A phenylalanine on a helix of the target, a histidine phosphatase family protein from Desulfobacteraceae, offered its ring to both helices of a 74-residue minibinder. From that ring the site ran across a helical face of mixed polarity to a loop bearing another phenylalanine and a histidine. The structures described here were modeled rather than measured, and every effect on binding is likewise a prediction.

Target sequence: MRPQEKIRDTETINTITGLLEQGVEKMSVIMRHSDRLFHKDSAMEPFMGLTEKGKDAAMQLGSSLPAPPRKPRFFSSTFGRCIETAYLIDKGFTKAHKIFNGHNVQAMELAPFYIINPPKAIAMVSETGNPVFLREWFDNKINESVMLNPEAAANRIAEFMTDQLKGLHSGEIAINVSHDWNLFPLKEFKLGLPHETFGMVGYLESVVIFERGGKAHMTSYQMAEKGLETVCL

Starting binder: DKENKYFKKQFKRLKKDMEKELEEAEENASPADLMKALFDINQSYLAKLAALYDEYYDYQKENGNFDDDFDFDL

Co-folded model of the target and the binder:
Amino acid sequence: MRPQEKIRDTETINTITGLLEQGVEKMSVIMRHSDRLFHKDSAMEPFMGLTEKGKDAAMQLGSSLPAPPRKPRFFSSTFGRCIETAYLIDKGFTKAHKIFNGHNVQAMELAPFYIINPPKAIAMVSETGNPVFLREWFDNKINESVMLNPEAAANRIAEFMTDQLKGLHSGEIAINVSHDWNLFPLKEFKLGLPHETFGMVGYLESVVIFERGGKAHMTSYQMAEKGLETVCL
Amino acid sequence: DKENKYFKKQFKRLKKDMEKELEEAEENASPADLMKALFDINQSYLAKLAALYDEYYDYQKENGNFDDDFDFDL
């Protein structure tokens, strides 16, 4: 595990339980997959799964989710590590409560749909590093033949989550397992949490959309830590 | 049990088939052909992986299996 990429399962659980204590009845949670293995060959990166620590963290997060009659609903990116993270969270819930949920559902909005030209994007990230590339992307300095417009990416992810929220029944919590790059645009454009100030997205770190007063709101653990109000969408 | 061993075998076979396809693509392809081959292998593998997870989940549910030692080594 790199020192800069922490496992944020506790912060995610605290965000979820805090919202429930405030009377929120349903929510859509997007999170980064758990701690993962790396490969020297970039061609093998899509096939790399979770570390043992990452599997344990996913199981622990699942066991800590709100108890029945609250019900998690699982969705993920198409990447194996995201599918496995969702499965292990579900398994943790199942072992803790003796209740099986529905199948994990893959969604394109949870995958890296905003990467239009992967070889060029990889080359640019290799040249500058992740934090610099992300700033160049968010400042519209990356050609749209390489990366989708970043605010459009944020909007598409938020719309997916808001539409999902509308389809949930009271007591349901959608758990969307995705990638750090799906969270960064939400934090930048919806929450005002630039990565230069608030750091890189940790494993199992989340952003939550929920309904309050008939309106969709967005938050994260960093919003609560800074005493910032949730953002009405 | 026999069904857990069946699923472990199926996950291992899926991974081995994918690894064989990757080796063949790396041995045979020009750079342009390699990129498309890797993309196609990835998409096929992920679709099959998701389907196998769904089958295994259904098996666990039907049999009330809350405690298994099956490790998804991807």

The binder's first helix met the target around F47, its second helix lay along the site, and its acidic, aromatic tail reached several target lysines. Each step made one replacement in the reference, meaning the best design so far, and was judged against it.

The first step was Y57N, in the binder's second helix. The tyrosine had rested against target D90, F100, G102 and H103, with hydrogen bonds to D90 and the backbone of N101. The replacement was computed to be strongly unfavorable, and the starting design remained the reference. No reliable bound arrangement emerged, perhaps because asparagine was too short to span the target's helix and loop.

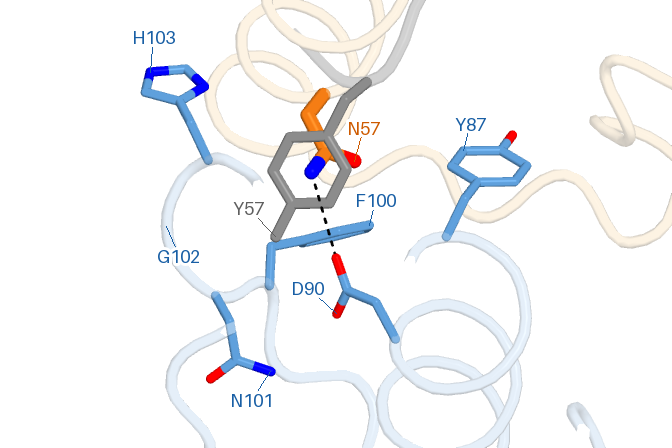
Binder Y57N beside target Y87, D90 and F100 through H103, with the old side chain in gray, the new one in orange and target residues in blue. These views use one predicted model apiece and draw its polar contacts as dashes; some don't hold up in repeat predictions, and the text doesn't count them.

M18I changed a first-helix methionine that lay against target F47. It was computed to be unfavorable and was dropped. The isoleucine made no lasting contact, and although binder L38 reached target A43, binder D58 lost its packing against H103 and binder D68 its salt bridge to K91. A side chain branched near the backbone probably lacked the reach and flexibility of methionine.

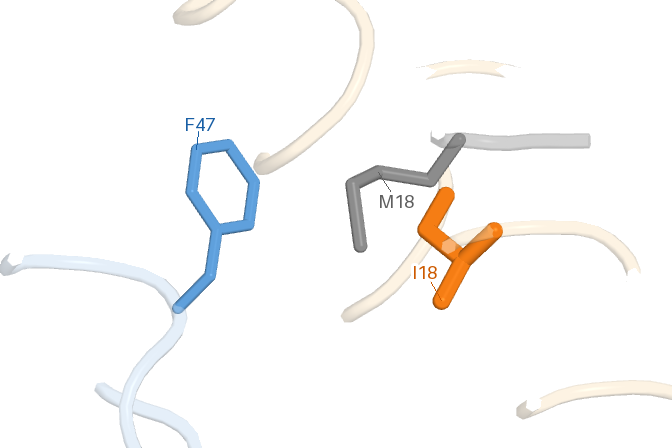
The binder's M18I replacement with target F47.

In E26D, a first-helix glutamate near the like-charged target D41 was shortened by one carbon. The computed effect was highly unfavorable, so glutamate stayed. The variant could not be placed on the target with confidence. Aspartate kept the charge and generally suits helices less well, but the contacts did not explain so large a loss.

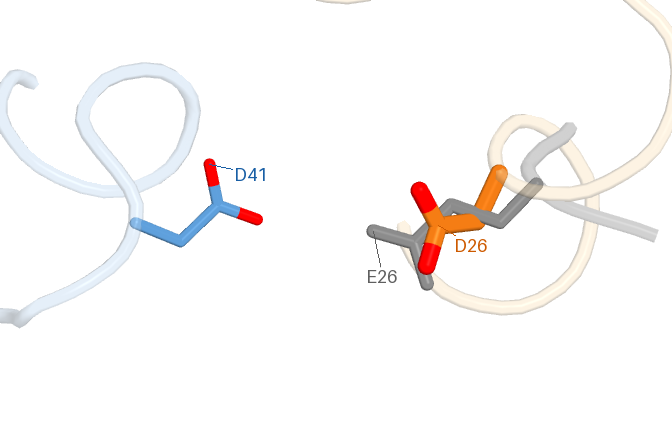
Binder E26D shown with target D41.

Binder K61, which leaned on target F100 from the second helix, was next replaced in K61I. This was computed to be very unfavorable and was set aside. The complex had no dependable geometry. Lysine's flexible methylene chain can lie along an aromatic ring while its charge stays in water, an arrangement that isoleucine may have been unable to copy.

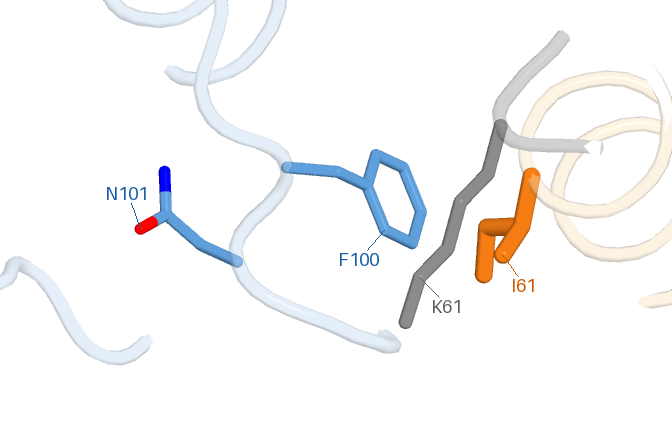
Binder K61I near target F100 and N101.

I41F enlarged a second-helix residue that only grazed target F47. The result was computed to be markedly unfavorable, and isoleucine was retained. The new ring did settle against F47, so the contacts gave no reason for the decline. Closer contact at one spot was evidently no guarantee of a better complex.

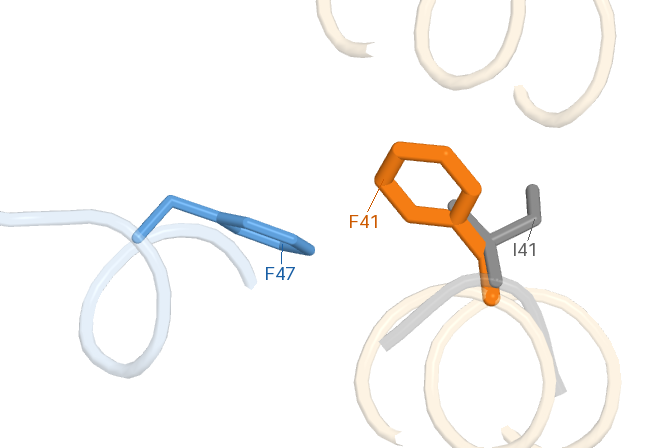
Binder I41F alongside target F47.

At the tip of the binder's tail, L74E replaced a leucine that touched target E84. It was computed to be strongly unfavorable and was discarded. The glutamate found no stable partner, and the tail rearranged: binder F66 traded target K98 for K91, the backbone of binder D67 bonded to K91, and binder D68 lost its salt bridge there. Binder D73 also came near target E84. Adding a carboxylate beside an acidic target residue plausibly turned packing into repulsion.

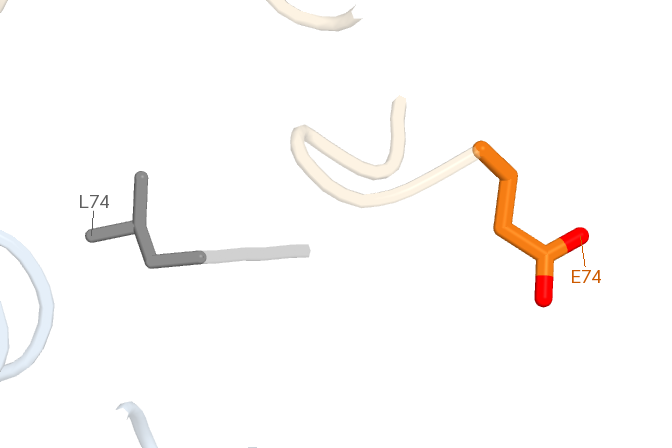
Binder L74E, with the old binder laid onto the new pose and no target residue near enough to be drawn.

F66I altered the tail phenylalanine that nestled among target T94, K98 and F100. Its effect was computed to be severely unfavorable, leaving the reference unchanged. No trustworthy placement was found, which suggested that hydrophobic character alone could not stand in for the broad, flat ring.

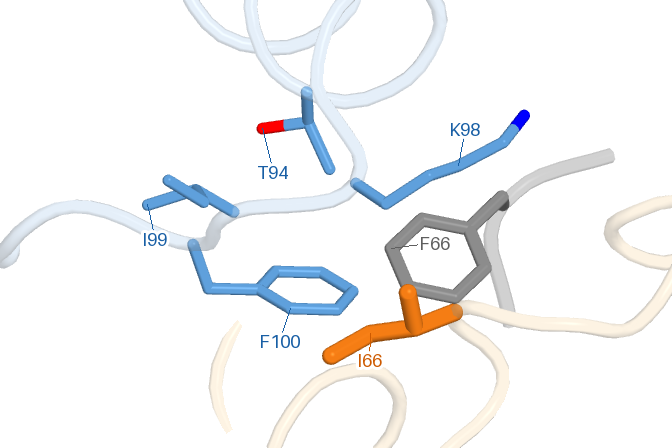
Binder F66I laid onto the earlier design's pose, with target T94, K98, I99 and F100.

A50Y put a large ring on the second helix where alanine had just brushed target I83 and Q106. The step was computed to be highly unfavorable, and alanine stayed. The binder's position became uncertain, possibly because there was too little room for tyrosine between the two proteins.

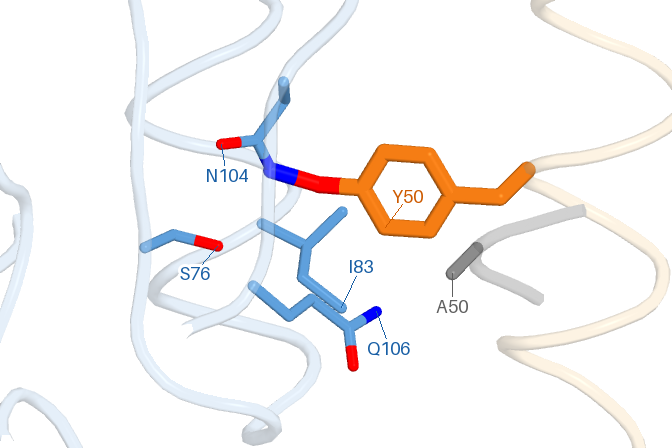
Binder A50Y among target S76, I83, N104 and Q106.

F66D returned to the binder ring that contacted target T94, K98 and F100. This replacement was computed to be unfavorable and was not kept. Aspartate made no persistent contact, even with K98, and the salt bridge from binder D68 to target K91 disappeared. Loss of the ring could account for both results at this position, though it did not explain why aspartate cost less than isoleucine.

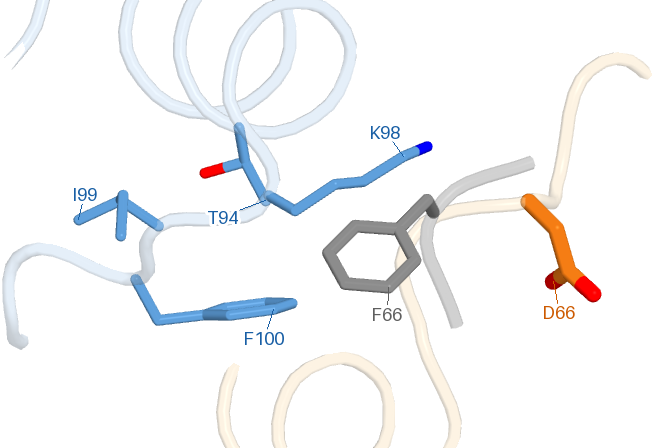
Binder F66D with target T94, K98, I99 and F100.

Y53F removed the hydroxyl from a second-helix tyrosine lying across target I83, E84 and Y87. The change was computed to be favorable, and this design became the reference. Phenylalanine kept the same neighbors, while binder Y57 gained contact with target Y87 and binder Q60 drew away from target F100. The hydroxyl had shown no hydrogen bond to the target, so removing it may have saved the cost of stripping water from an unpaired polar group.

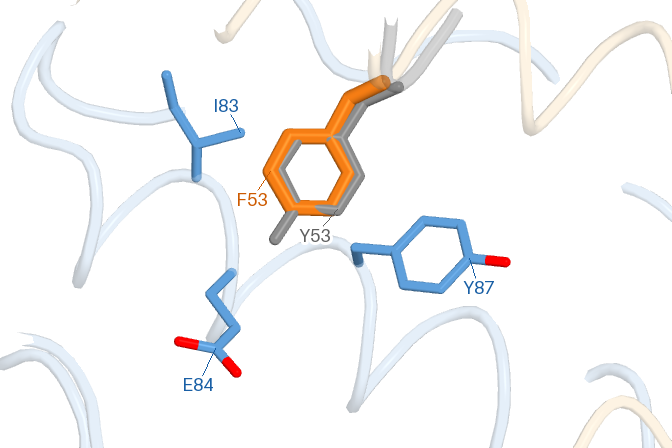
Binder Y53F against target I83, E84 and Y87.

With F53 in place, L46N exchanged a second-helix leucine that sat against target T78 and F79. It was computed to be strongly favorable, and the design carrying both replacements became the reference. Asparagine preserved that packing and added hydrogen bonds to the backbone of T78 and G80. Nearby, binder I41 closed on target F47, and binder N42 met target P46 and bonded to its backbone. An amide of roughly leucine's shape probably filled the same space while satisfying backbone groups that a hydrocarbon could only cover.

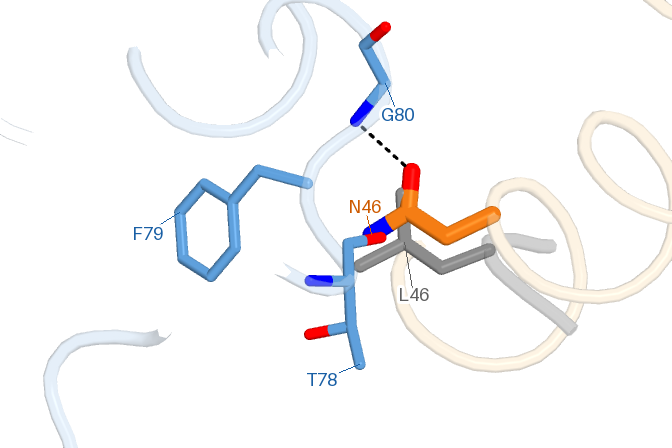
Binder L46N beside target T78, F79 and G80.

F72W enlarged a tail residue that rested on target Y87. The computed outcome was about neutral, so the reference stood. Tryptophan lay against target E84, L88 and K91 and formed a hydrogen bond to E84. Binder D54 bonded to target Y87, and binder D69 took over from D67 in pairing with target K95. However, binder Y56 left Y87 and binder D71 lost its salt bridge to target K55, so gains and losses apparently cancelled.

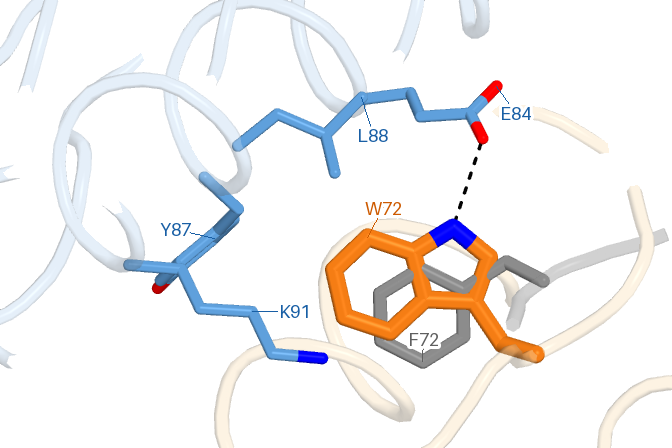
Binder F72W with target E84, Y87, L88 and K91.

N42D placed a charge on the second helix, where asparagine had touched target P46 and F47 and bonded to the P46 backbone. It was computed to be unfavorable and was left behind. Aspartate retained only the F47 contact. Proline's backbone can accept a hydrogen bond but cannot donate one, so the carboxylate was probably left unpaired beside a nonpolar surface.

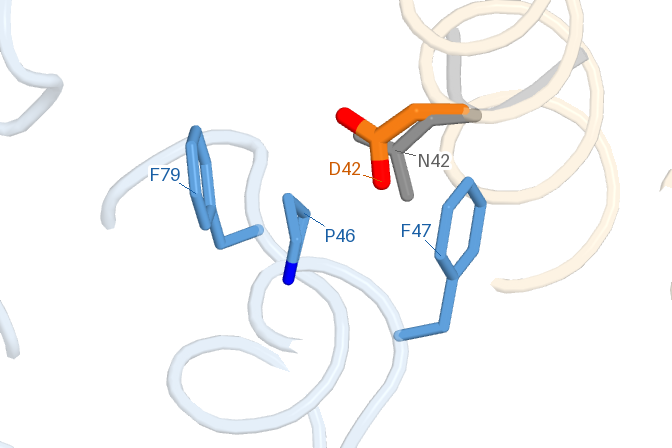
Binder N42D near target P46, F47 and F79.

N42I gave the same binder position, with its hold on target P46 and F47, a hydrocarbon side chain. This was computed to make little difference, and asparagine remained. Isoleucine gave up the hydrogen bond but fitted against P46, F47 and F79. Binder L22 traded target F47 for A43, binder Y45 met F47, and binder D67 paired with target K98, while binder N46 lost its links to F79 and G80. Nonpolar packing seemed to repay the missing bond in a way that aspartate had not.

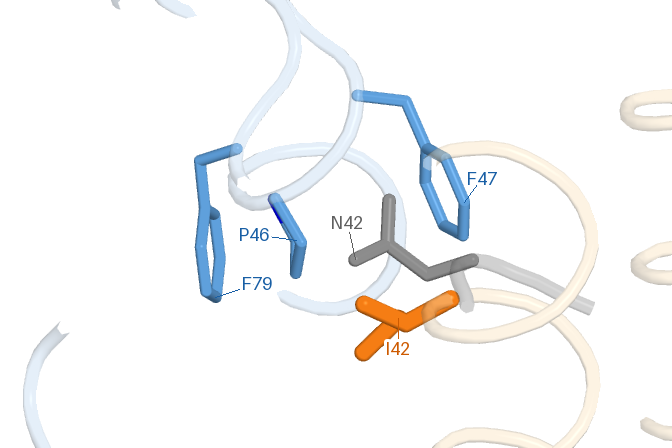
Binder N42I near target P46, F47 and F79.

Y57R replaced the binder tyrosine that now lay against target Y87, F100, G102 and H103 and bonded to the backbone of N101 and G102. The effect was computed to be essentially neutral, and the reference was kept. Arginine stayed against Y87 and F100, formed a salt bridge with target D90 and bonded to target T94, while binder A50 settled onto target I83. Set beside Y57N, this suggested that reach and polar contacts mattered more here than an aromatic ring itself.

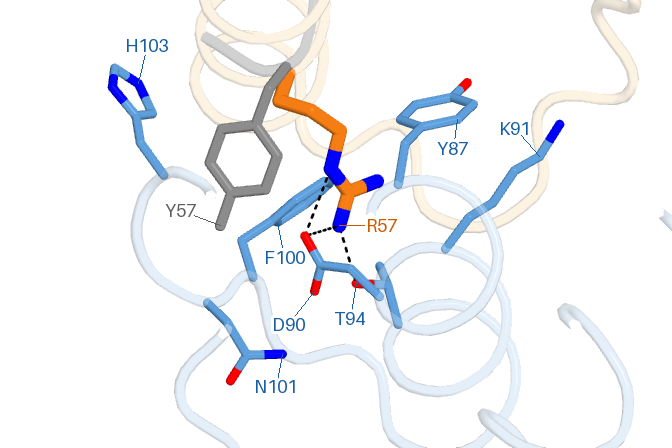
Binder Y57R among target Y87, D90, T94, F100 and their neighbors.

The best design overall carried Y53F and L46N. It was computed to be far more favorable than the start, and its interface was predicted with confidence.

Final binder: DKENKYFKKQFKRLKKDMEKELEEAEENASPADLMKALFDINQSYNAKLAALFDEYYDYQKENGNFDDDFDFDL

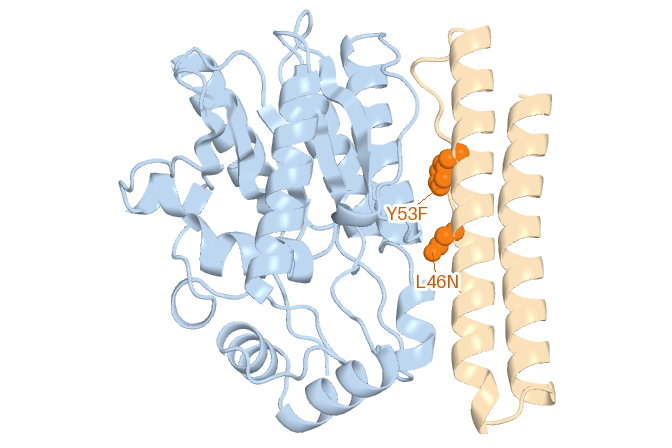
The whole final complex, with the target in pale blue, the binder in pale orange and the side chains that differ from the start as orange spheres.

For this target, the predictions favored a binder that enclosed F47 with M18, L22 and I41, together with an uncharged residue at position 42 able to donate a hydrogen bond or pack closely. They favored a small amide at binder position 46, facing the backbone of target T78 and G80, and a plain phenyl ring at position 53, over target I83, E84 and Y87. Around target F100 they preferred a long side chain with a polar end at binder position 57, a flexible lysine at 61 and an aromatic ring at 66, while position 72 accepted either phenylalanine or tryptophan. They weighed against isoleucine at binder positions 18, 61 and 66, added rings at 41 and 50, shortening at 26 and 57, and new negative charge at 42, 66 and 74.